The target is a GIY-YIG domain-containing protein from an uncultured Caudovirales phage.

Target sequence: MKRKLAGIYKIEHSSGYYYIGMSVSIFERWQSHYTSIKINKHSSTEFMNLWNSTKPYEWTFSIIESISITEYKKVSQLKGKELEKGFRQLLLRTERNHMSQHSITWSLNKDKKYFS

Starting antibody Fv, with heavy (H:) and light (L:) chains each numbered sequentially: VH: DVQLQESGPSLVKPSQTLSLTCSVTGDSVTSIPRSWIRKFPGNRLEYMGFVNYNGETYYNPSLKSRISITRDTSKNQYYLDLNSVTTEDTATYYCANGQAQYWGQGTLVTVSA VL: DIVLTQSPATLSVTPGNSVSLSCRASQSVKKNLHWYQQKSHESPRLLIKYISTSVSGIPSRFSGSGSGTDFTLSINSVETEDFGMYFCQQALDLPLTFGGGTKLEIK

In silico complex, binder last:
């Protein structure tokens, strides 16, 4: 039994390259990354190419920051569609903050504008 | 397992070119950036530069136009050339991966008349 | 270039005691700070990446902390195998730069 976890995650190769992302369900998103790479459909060509030229055991998937939708609901007092929209915006801002703490040189993200 | 092994001369005369080879086993030389780092007497480390998986290079400005990093994919090797050496280039030279997270064993190069 | 200053240069310790090694950057490196160990006659080995993330296979007695410009490597209950050189390294900007090192030696 796995608890759904929302937050910001990092996928990192032992050479120091990394991908930073966010999801309302991190473990499902990680499965989606794996699937899309396997069928050659991942949106980041750089990430996909590196993955396919390296060994899986050289990669680490980790959670940088988990974020509770339950706590966000309490604090924001939002419901329904407004809650979902607000929580997604919180995840996006948090993702950008983490990206801004990481070097652009080693990023595998397709969109690199928020990296340092 | 991935292994990096440096080879080349242990003694080079001033004004000559220092040329080193890194042999890569267990991985393709083109899979990730391949870098050179040197350690001077007194434990100072200097990142010299890299050749990227697509053939692009970065060189430390401190080495100006003296440095060249190249590779040969058919031999699974990459190379360091450092021109016009002086005794101040005496150091242990390491090949390394990526952000220098994995290092070869190193080879001492002495520059002396 | 970003200058990293490590202190102390030499740290003498009796096995079983704990130590802290300091690294200070000339400007913020944000999270892009790594720690390496180099034992005698060995190549450097990555211990801690991104300030505080342990590398697989590294003993739990090693930990990192800090932020921005001021960083610490802590070794709880030093063992005899821990003696050697320790370097910090920034990976924010090229060229990558290293601290001058701290030698950990037996007291």
């Amino acid at each position: 039994m796995k608890r759904k976890l929302a937050g910001i995650y990092k996928i990192e190769h032992s050479s120091g390259y990394y991908y930073i992302g966010m999801s309302v369900s991190i473990f499902e998103r990680w499965q989606s990354h794996y699937t899309s790479i396997k069928i050659n459909k991942h949106s980041s060509t750089e990430f996909m190419n590196l993955w396919n030229s390296t060994k899986p055991y050289e990669w680490t998937f980790s959670i940088i920051e988990s974020i509770s939708i339950t706590e966000y609901k309490k604090v924001s007092q939002l419901k329904g569609k407004e809650l979902e929209k607000g929580f997604r915006q919180l995840l996006l801002r948090t993702e950008r903050n983490h990206m801004s703490q990481h070097s652009i040189t080693w990023s595998l993200n397709k969109d690199k504008k928020y990296f340092s | 397992d991935v292994q990096l092994q440096e080879s080349g001369p242990s003694l080079v005369k001033p004004s000559q070119t220092l040329s080193l080879t890194c042999s890569v086993t267990g991985d393709s030389v083109t899979s990730i950036p391949r870098s050179w780092i040197r350690k001077f007497p007194g434990n100072r480390l200097e990142y010299m530069g890299f050749v990227n998986y697509n053939g692009e290079t970065y060189y430390n400005p401190s080495l100006k136009s003296r440095i060249s990093i190249t590779r040969d994919t058919s031999k699974n090797q990459y190379y360091l050339d450092l021109n016009s050496v002086t005794t101040e280039d005496t150091a242990t030279y390491y090949c390394a991966n990526g952000q220098a997270q994995y290092w070869g064993q190193g080879t001492l190069v002495t520059v002396s008349a | 270039d970003i200058v990293l200053t490590q202190s102390p240069a030499t740290l003498s310790v009796t096995p079983g005691n704990s130590v802290s090694l300091s690294c200070r950057a000339s400007q913020s490196v944000k999270k892009n700070l790594h720690w390496y160990q180099q034992k005698s006659h060995e190549s450097p080995r990555l211990l801690i990446k991104y300030i505080s993330t342990s590398v697989s296979g590294i003993p739990s007695r090693f930990s990192g902390s800090g932020s921005g410009t001021d960083f610490t490597l802590s070794i709880n209950s030093v063992e005899t195998e821990d003696f050697g050189m320790y370097f910090c390294q920034q990976a924010l900007d090229l060229p990558l730069t290293f601290g001058g090192g701290t030698k950990l030696e037996i007291k």

All structures and binding effects described here are computed predictions, not measurements.

What happens when H:G98E and L:Y50E put glutamates into the binding loops? H:G98, in CDR-H3, grazes target S15 and W106, while L:Y50, in CDR-L2, rests against target Y18 and H102.

Result: The variant is a far poorer predicted binder and cannot be placed reliably on the target. Burying charge or losing the aromatic ring could be responsible.

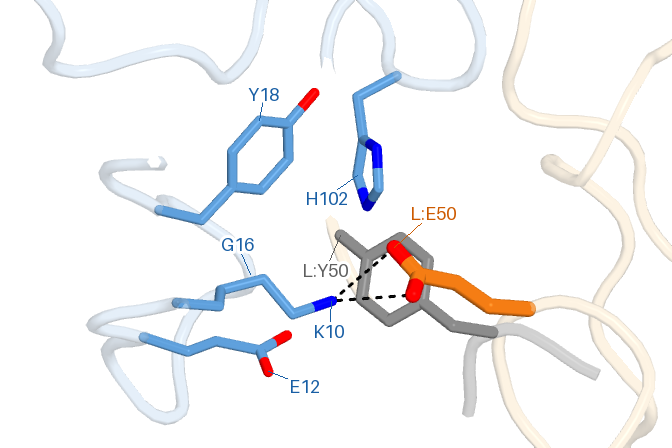
L:Y50E beside target Y18 and H102, with the old side chain gray, the new one orange and target residues blue. Only one of the repeated predictions is pictured each time, with dashes for its possible hydrogen bonds; the discussion ignores those that don't recur across predictions.

How do leucines fare, in H:G26L and L:Y50L? H:G26, in CDR-H1, only brushes target K55, and L:Y50 again gives up its ring beside target Y18 and H102.

Result: The pair is predicted to be very harmful, leaving no dependable model of the complex. Hydrophobicity alone may not replace the tyrosine, though losing a flexible glycine could also matter.

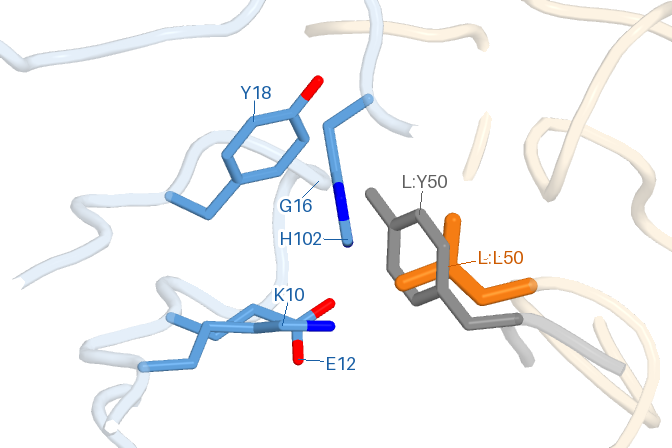
L:Y50L with target Y18 and H102.

What about L:Y50F, which keeps that ring, together with L:K49E? The framework residue L:K49 forms a salt bridge with target E12.

Result: Predicted binding is much poorer, and the binder's position is uncertain. A glutamate facing target E12 would probably be repelled, so the missing tyrosine hydroxyl cannot be judged separately.

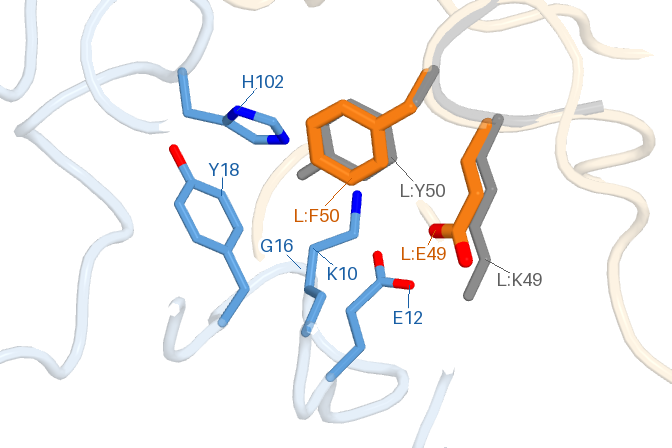
L:K49E and L:Y50F near target K10, E12, Y18 and H102.

What do L:K30D and L:L92F do? L:K30, in CDR-L1, touches target Q101 and hydrogen-bonds to target S116 and the S100 backbone. L:L92, in CDR-L3, lies against target S103 and bonds to it through its own backbone.

Result: These changes are predicted to be very harmful, and no trustworthy arrangement emerges. Aspartate lacks lysine's reach and its side-chain hydrogen-bond donor, while phenylalanine may crowd the target serine.

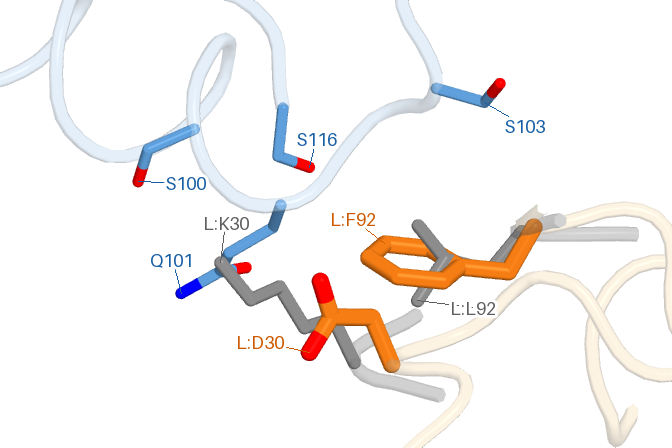
L:K30D and L:L92F with target S100, Q101, S103 and S116.

Suppose CDR-L3 becomes more polar, through L:L92N and L:L96T: what follows? The original leucines contact target S103 and W106, respectively.

Result: This is a far poorer predicted binder, with no settled placement. Losing nonpolar cover over the tryptophan is a plausible cause. The starting design remains the parent sequence.

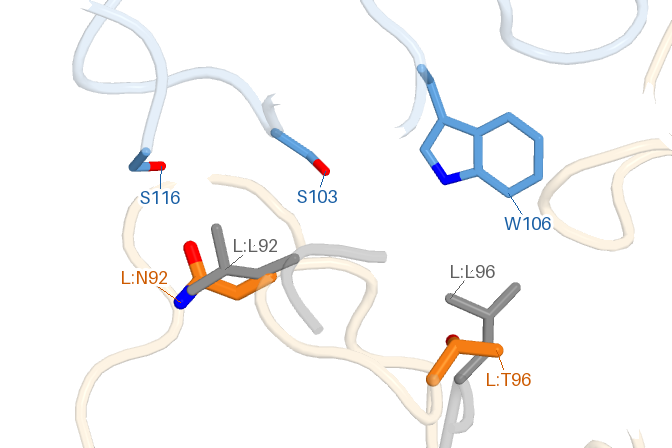
L:L92N and L:L96T near target S103 and W106.

How does the interface respond to H:G98S and L:A91I? Both enlarge small residues: H:G98 just reaches target S15 and W106, and the L:A91 backbone hydrogen-bonds to target W106.

Result: The variant is a better predicted binder and becomes the parent sequence. H:S98 sits against target S15 and hydrogen-bonds to its backbone, although H:Q99 loses its own backbone bond there. L:I91 keeps the bond to target W106, and L:N32 gains packing against target S103. Modest growth may fill spare room, but this variant cannot divide the credit.

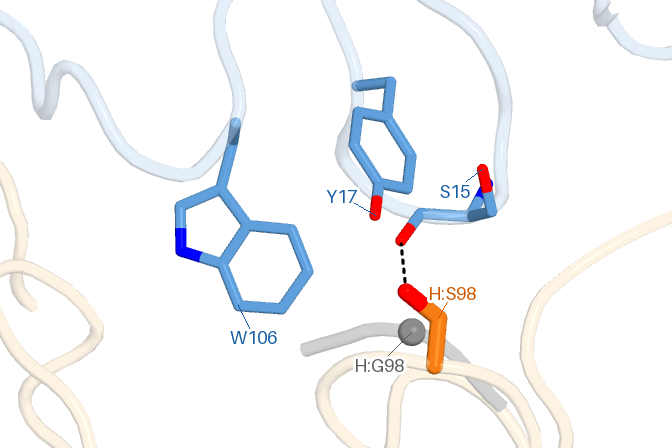
H:G98S among target S15, Y17 and W106.

What comes of enlarging one residue with H:I32Y and shortening another with L:K30S? H:I32, in CDR-H1, touches target S15, while L:K30 meets target Q101 and bonds to the target S100 backbone.

Result: The combination is predicted to be very harmful. H:Y32 reaches target H13 as well as S15, but L:S30 retains only the target Q101 contact, and neighbouring L:K31 loses its backbone bond to that glutamine. As with aspartate, a short residue at L:30 may loosen the loop, though the tyrosine could share the blame.

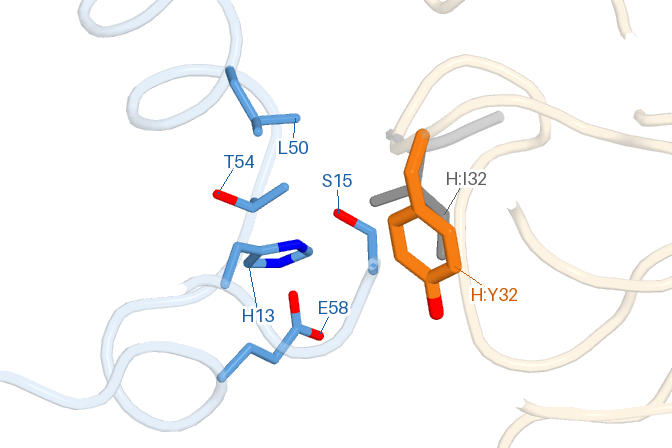
H:I32Y with target H13, S15, L50 and T54.

What does L:K31V do alone? This CDR-L1 lysine lies against target Q101, and their backbones share a hydrogen bond.

Result: The change is predicted to be helpful and joins the parent sequence. Valine gives up the backbone bond but touches both target Q101 and H102, and L:K30 regains a bond to target S116. A compact nonpolar side chain seems to suit this surface better than a long charged one.

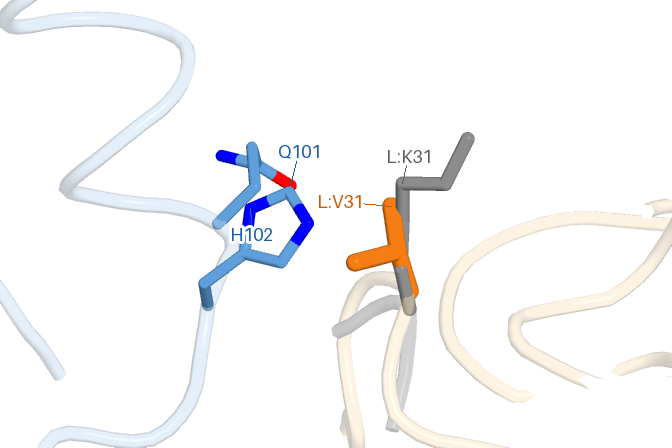
L:K31V beside target Q101 and H102.

How does an aromatic ring fare in CDR-H3, as H:Q99Y? The glutamine contacts target G16 and W106 and hydrogen-bonds to the glycine's backbone.

Result: This variant is a poorer predicted binder. Tyrosine keeps the packing but loses the hydrogen bond, which suggests that the glutamine's amide is worth more here than added bulk.

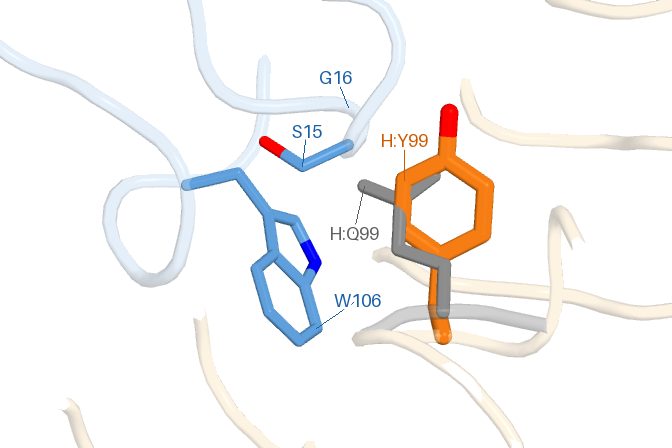
H:Q99Y with target S15, G16 and W106.

What follows from H:I32L with H:S98R? Both parent residues touch target S15, and the serine also bonds to its backbone.

Result: Predicted binding is far poorer. H:L32 contacts target H13 and S15, while H:R98 leaves that serine for target Y17 and W106. The new packing may not repay the lost hydrogen bond and the cost of fitting a large charged group, although the leucine's part is unresolved.

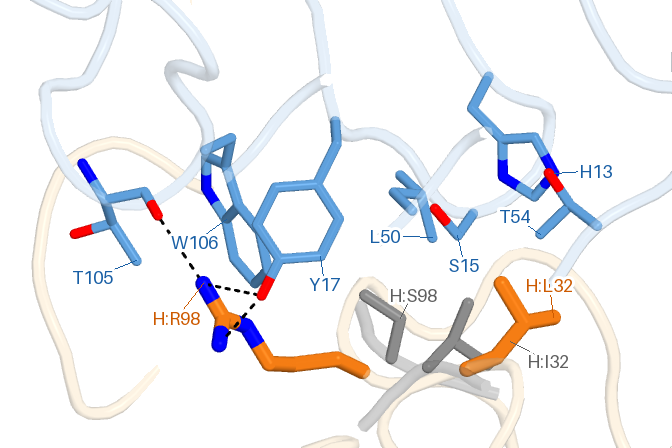
H:I32L and H:S98R among target H13, S15, Y17 and W106.

What if L:I91A restores the original alanine? In the current parent sequence, the L:I91 backbone hydrogen-bonds to target S103 and W106.

Result: The reversal is predicted to be harmful. Alanine keeps the bond to target W106 but loses that to S103, and both H:S98 and L:N32 lose packing. Isoleucine therefore contributes in this background, perhaps by bracing the surrounding loops.

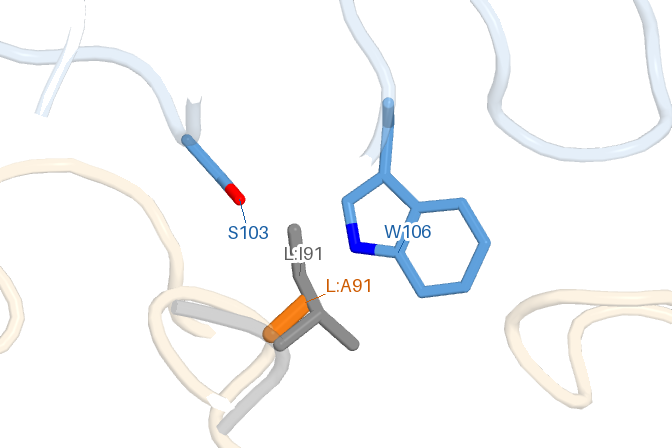
L:I91A beside target S103 and W106.

What about larger residues here, with L:N32Q and L:I91Y? L:N32 bonds to the backbones of target Q101 and S103 and nestles against target H102 and S103, near the backbone bonds of L:I91.

Result: The variant is a much poorer predicted binder whose contacts cannot be assigned with confidence. A longer amide could misalign the hydrogen bonds, or the ring could overfill the site.

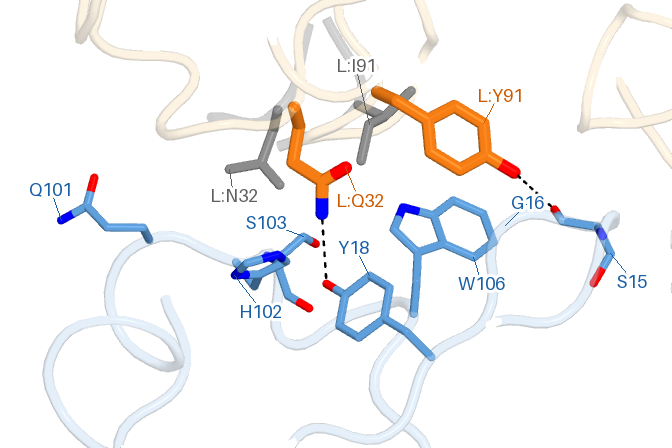
L:N32Q and L:I91Y with target Q101, H102, S103 and W106.

What is the effect of H:N52D and H:Y53I in CDR-H2? H:N52 now makes no lasting contact with the target, and H:Y53 only skims target E46.

Result: The pair is predicted to be helpful and is carried into the parent sequence. Neither new residue holds a consistent contact. Elsewhere, the H:S31 backbone bonds to target S53 and L:L94 meets target T105, although H:D27 comes near the like-charged target E58. Contacts at the changed positions do not explain the gain, which may be indirect.

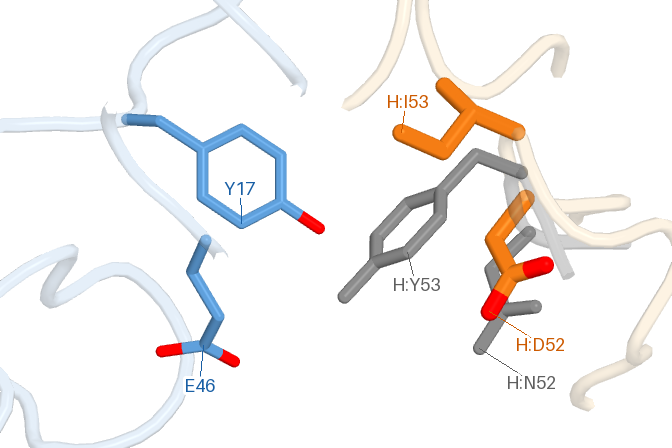
H:N52D and H:Y53I with target Y17 and E46.

How do H:S31W and L:T53E fare together? H:S31, in CDR-H1, rests on target S53 and bonds to it through its backbone, while L:T53, in CDR-L2, has no stable partner on the target.

Result: They make a poorer predicted binder. H:W31 still touches target S53 but without the hydrogen bond. L:E53 forms a salt bridge with target K10 yet also approaches target E12, so repulsion may offset the attraction.

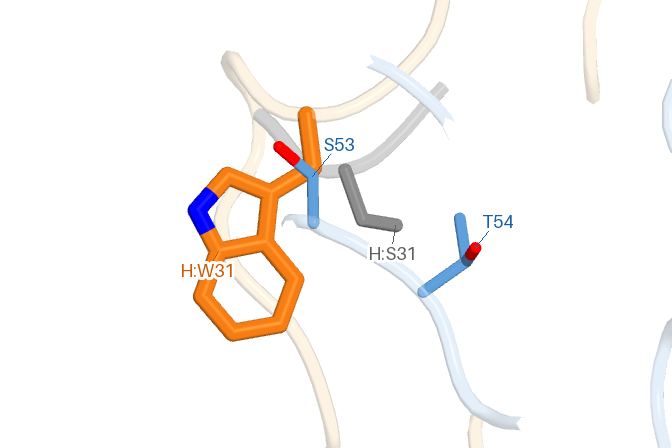
H:S31W beside target S53 and T54.

And what does H:S31W do by itself, replacing the same serine against target S53?

Result: It is predicted to be harmful alone as well. The bond to target S53 again disappears, as does one from the H:G26 backbone to target K55. The bulky ring probably shifts CDR-H1, and could account for the previous variant's decline.

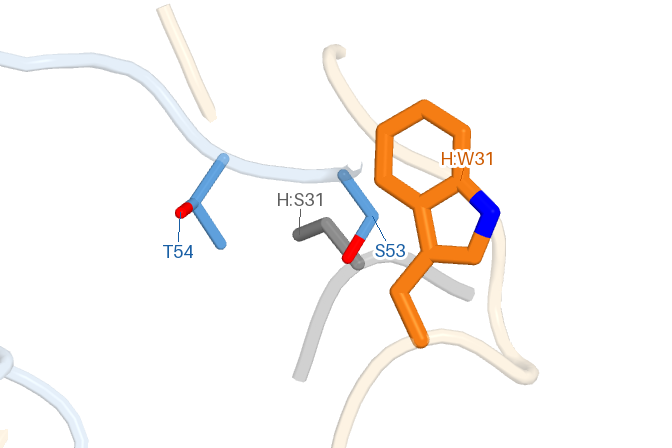
The single change H:S31W with target S53 and T54.

What happens if H:P33A accompanies H:S31W? The proline leans on target Y17, just along the loop from the serine at target S53.

Result: This variant is a far poorer predicted binder than the parent sequence. H:W31 spreads over target S53 and T54, but H:A33 hardly reaches target Y17. The loss exceeds that with tryptophan alone, suggesting that proline's packing or rigidity matters, at least in this setting.

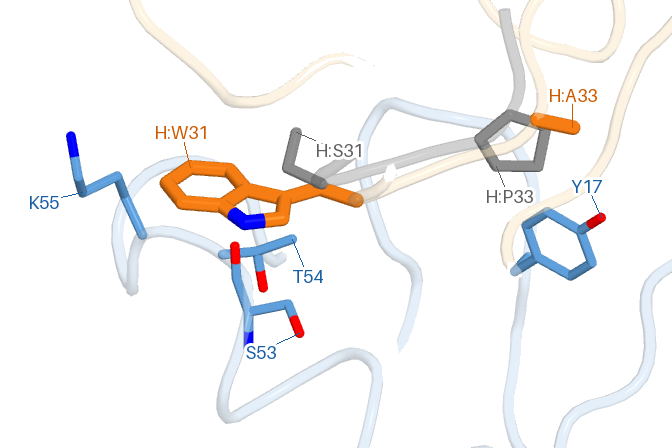
H:S31W and H:P33A with target Y17, S53, T54 and K55.

The best design overall carries H:N52D, H:Y53I, H:G98S, L:K31V and L:A91I, and is a far better predicted binder than the starting antibody.

Final sequence: VH: DVQLQESGPSLVKPSQTLSLTCSVTGDSVTSIPRSWIRKFPGNRLEYMGFVDINGETYYNPSLKSRISITRDTSKNQYYLDLNSVTTEDTATYYCANSQAQYWGQGTLVTVSA VL: DIVLTQSPATLSVTPGNSVSLSCRASQSVKVNLHWYQQKSHESPRLLIKYISTSVSGIPSRFSGSGSGTDFTLSINSVETEDFGMYFCQQILDLPLTFGGGTKLEIK

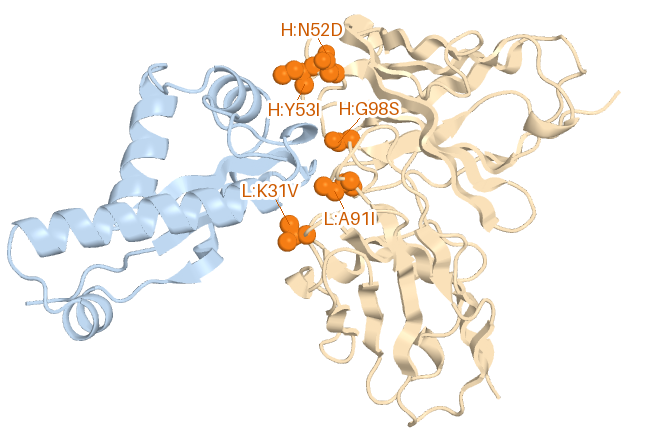
The whole final complex, with the target pale blue, the binder pale orange and side chains that differ from the start as orange spheres.

What, then, does this target want from a binder? The predictions favor hydrogen bonds to its loop backbones, supported by closely fitting nonpolar side chains. At target S15 and G16, that means a small hydroxyl at H:98 and a glutamine amide at H:99. Along target S100 to W106, it means branched residues, valine at L:31 and isoleucine at L:91, each supported by a single change.

Paired changes argue less directly for keeping the long lysine at L:30, the short amide at L:32, the leucines at L:92 and L:96, the tyrosine at L:50 against target H102, and the positive charge at L:49 opposite target E12. In CDR-H1, the models favor a small serine at H:31 and, less certainly, isoleucine at H:32 and proline at H:33. H:D52 and H:I53 are favored as a pair, for reasons that remain unclear.

The predictions disfavor large rings at H:31 and H:99, and probably also charged residues at H:98, acids at L:30, L:49 or L:50, and further bulk around L:32 and L:91. In these models, extra packing is seldom enough to make up for a lost hydrogen bond.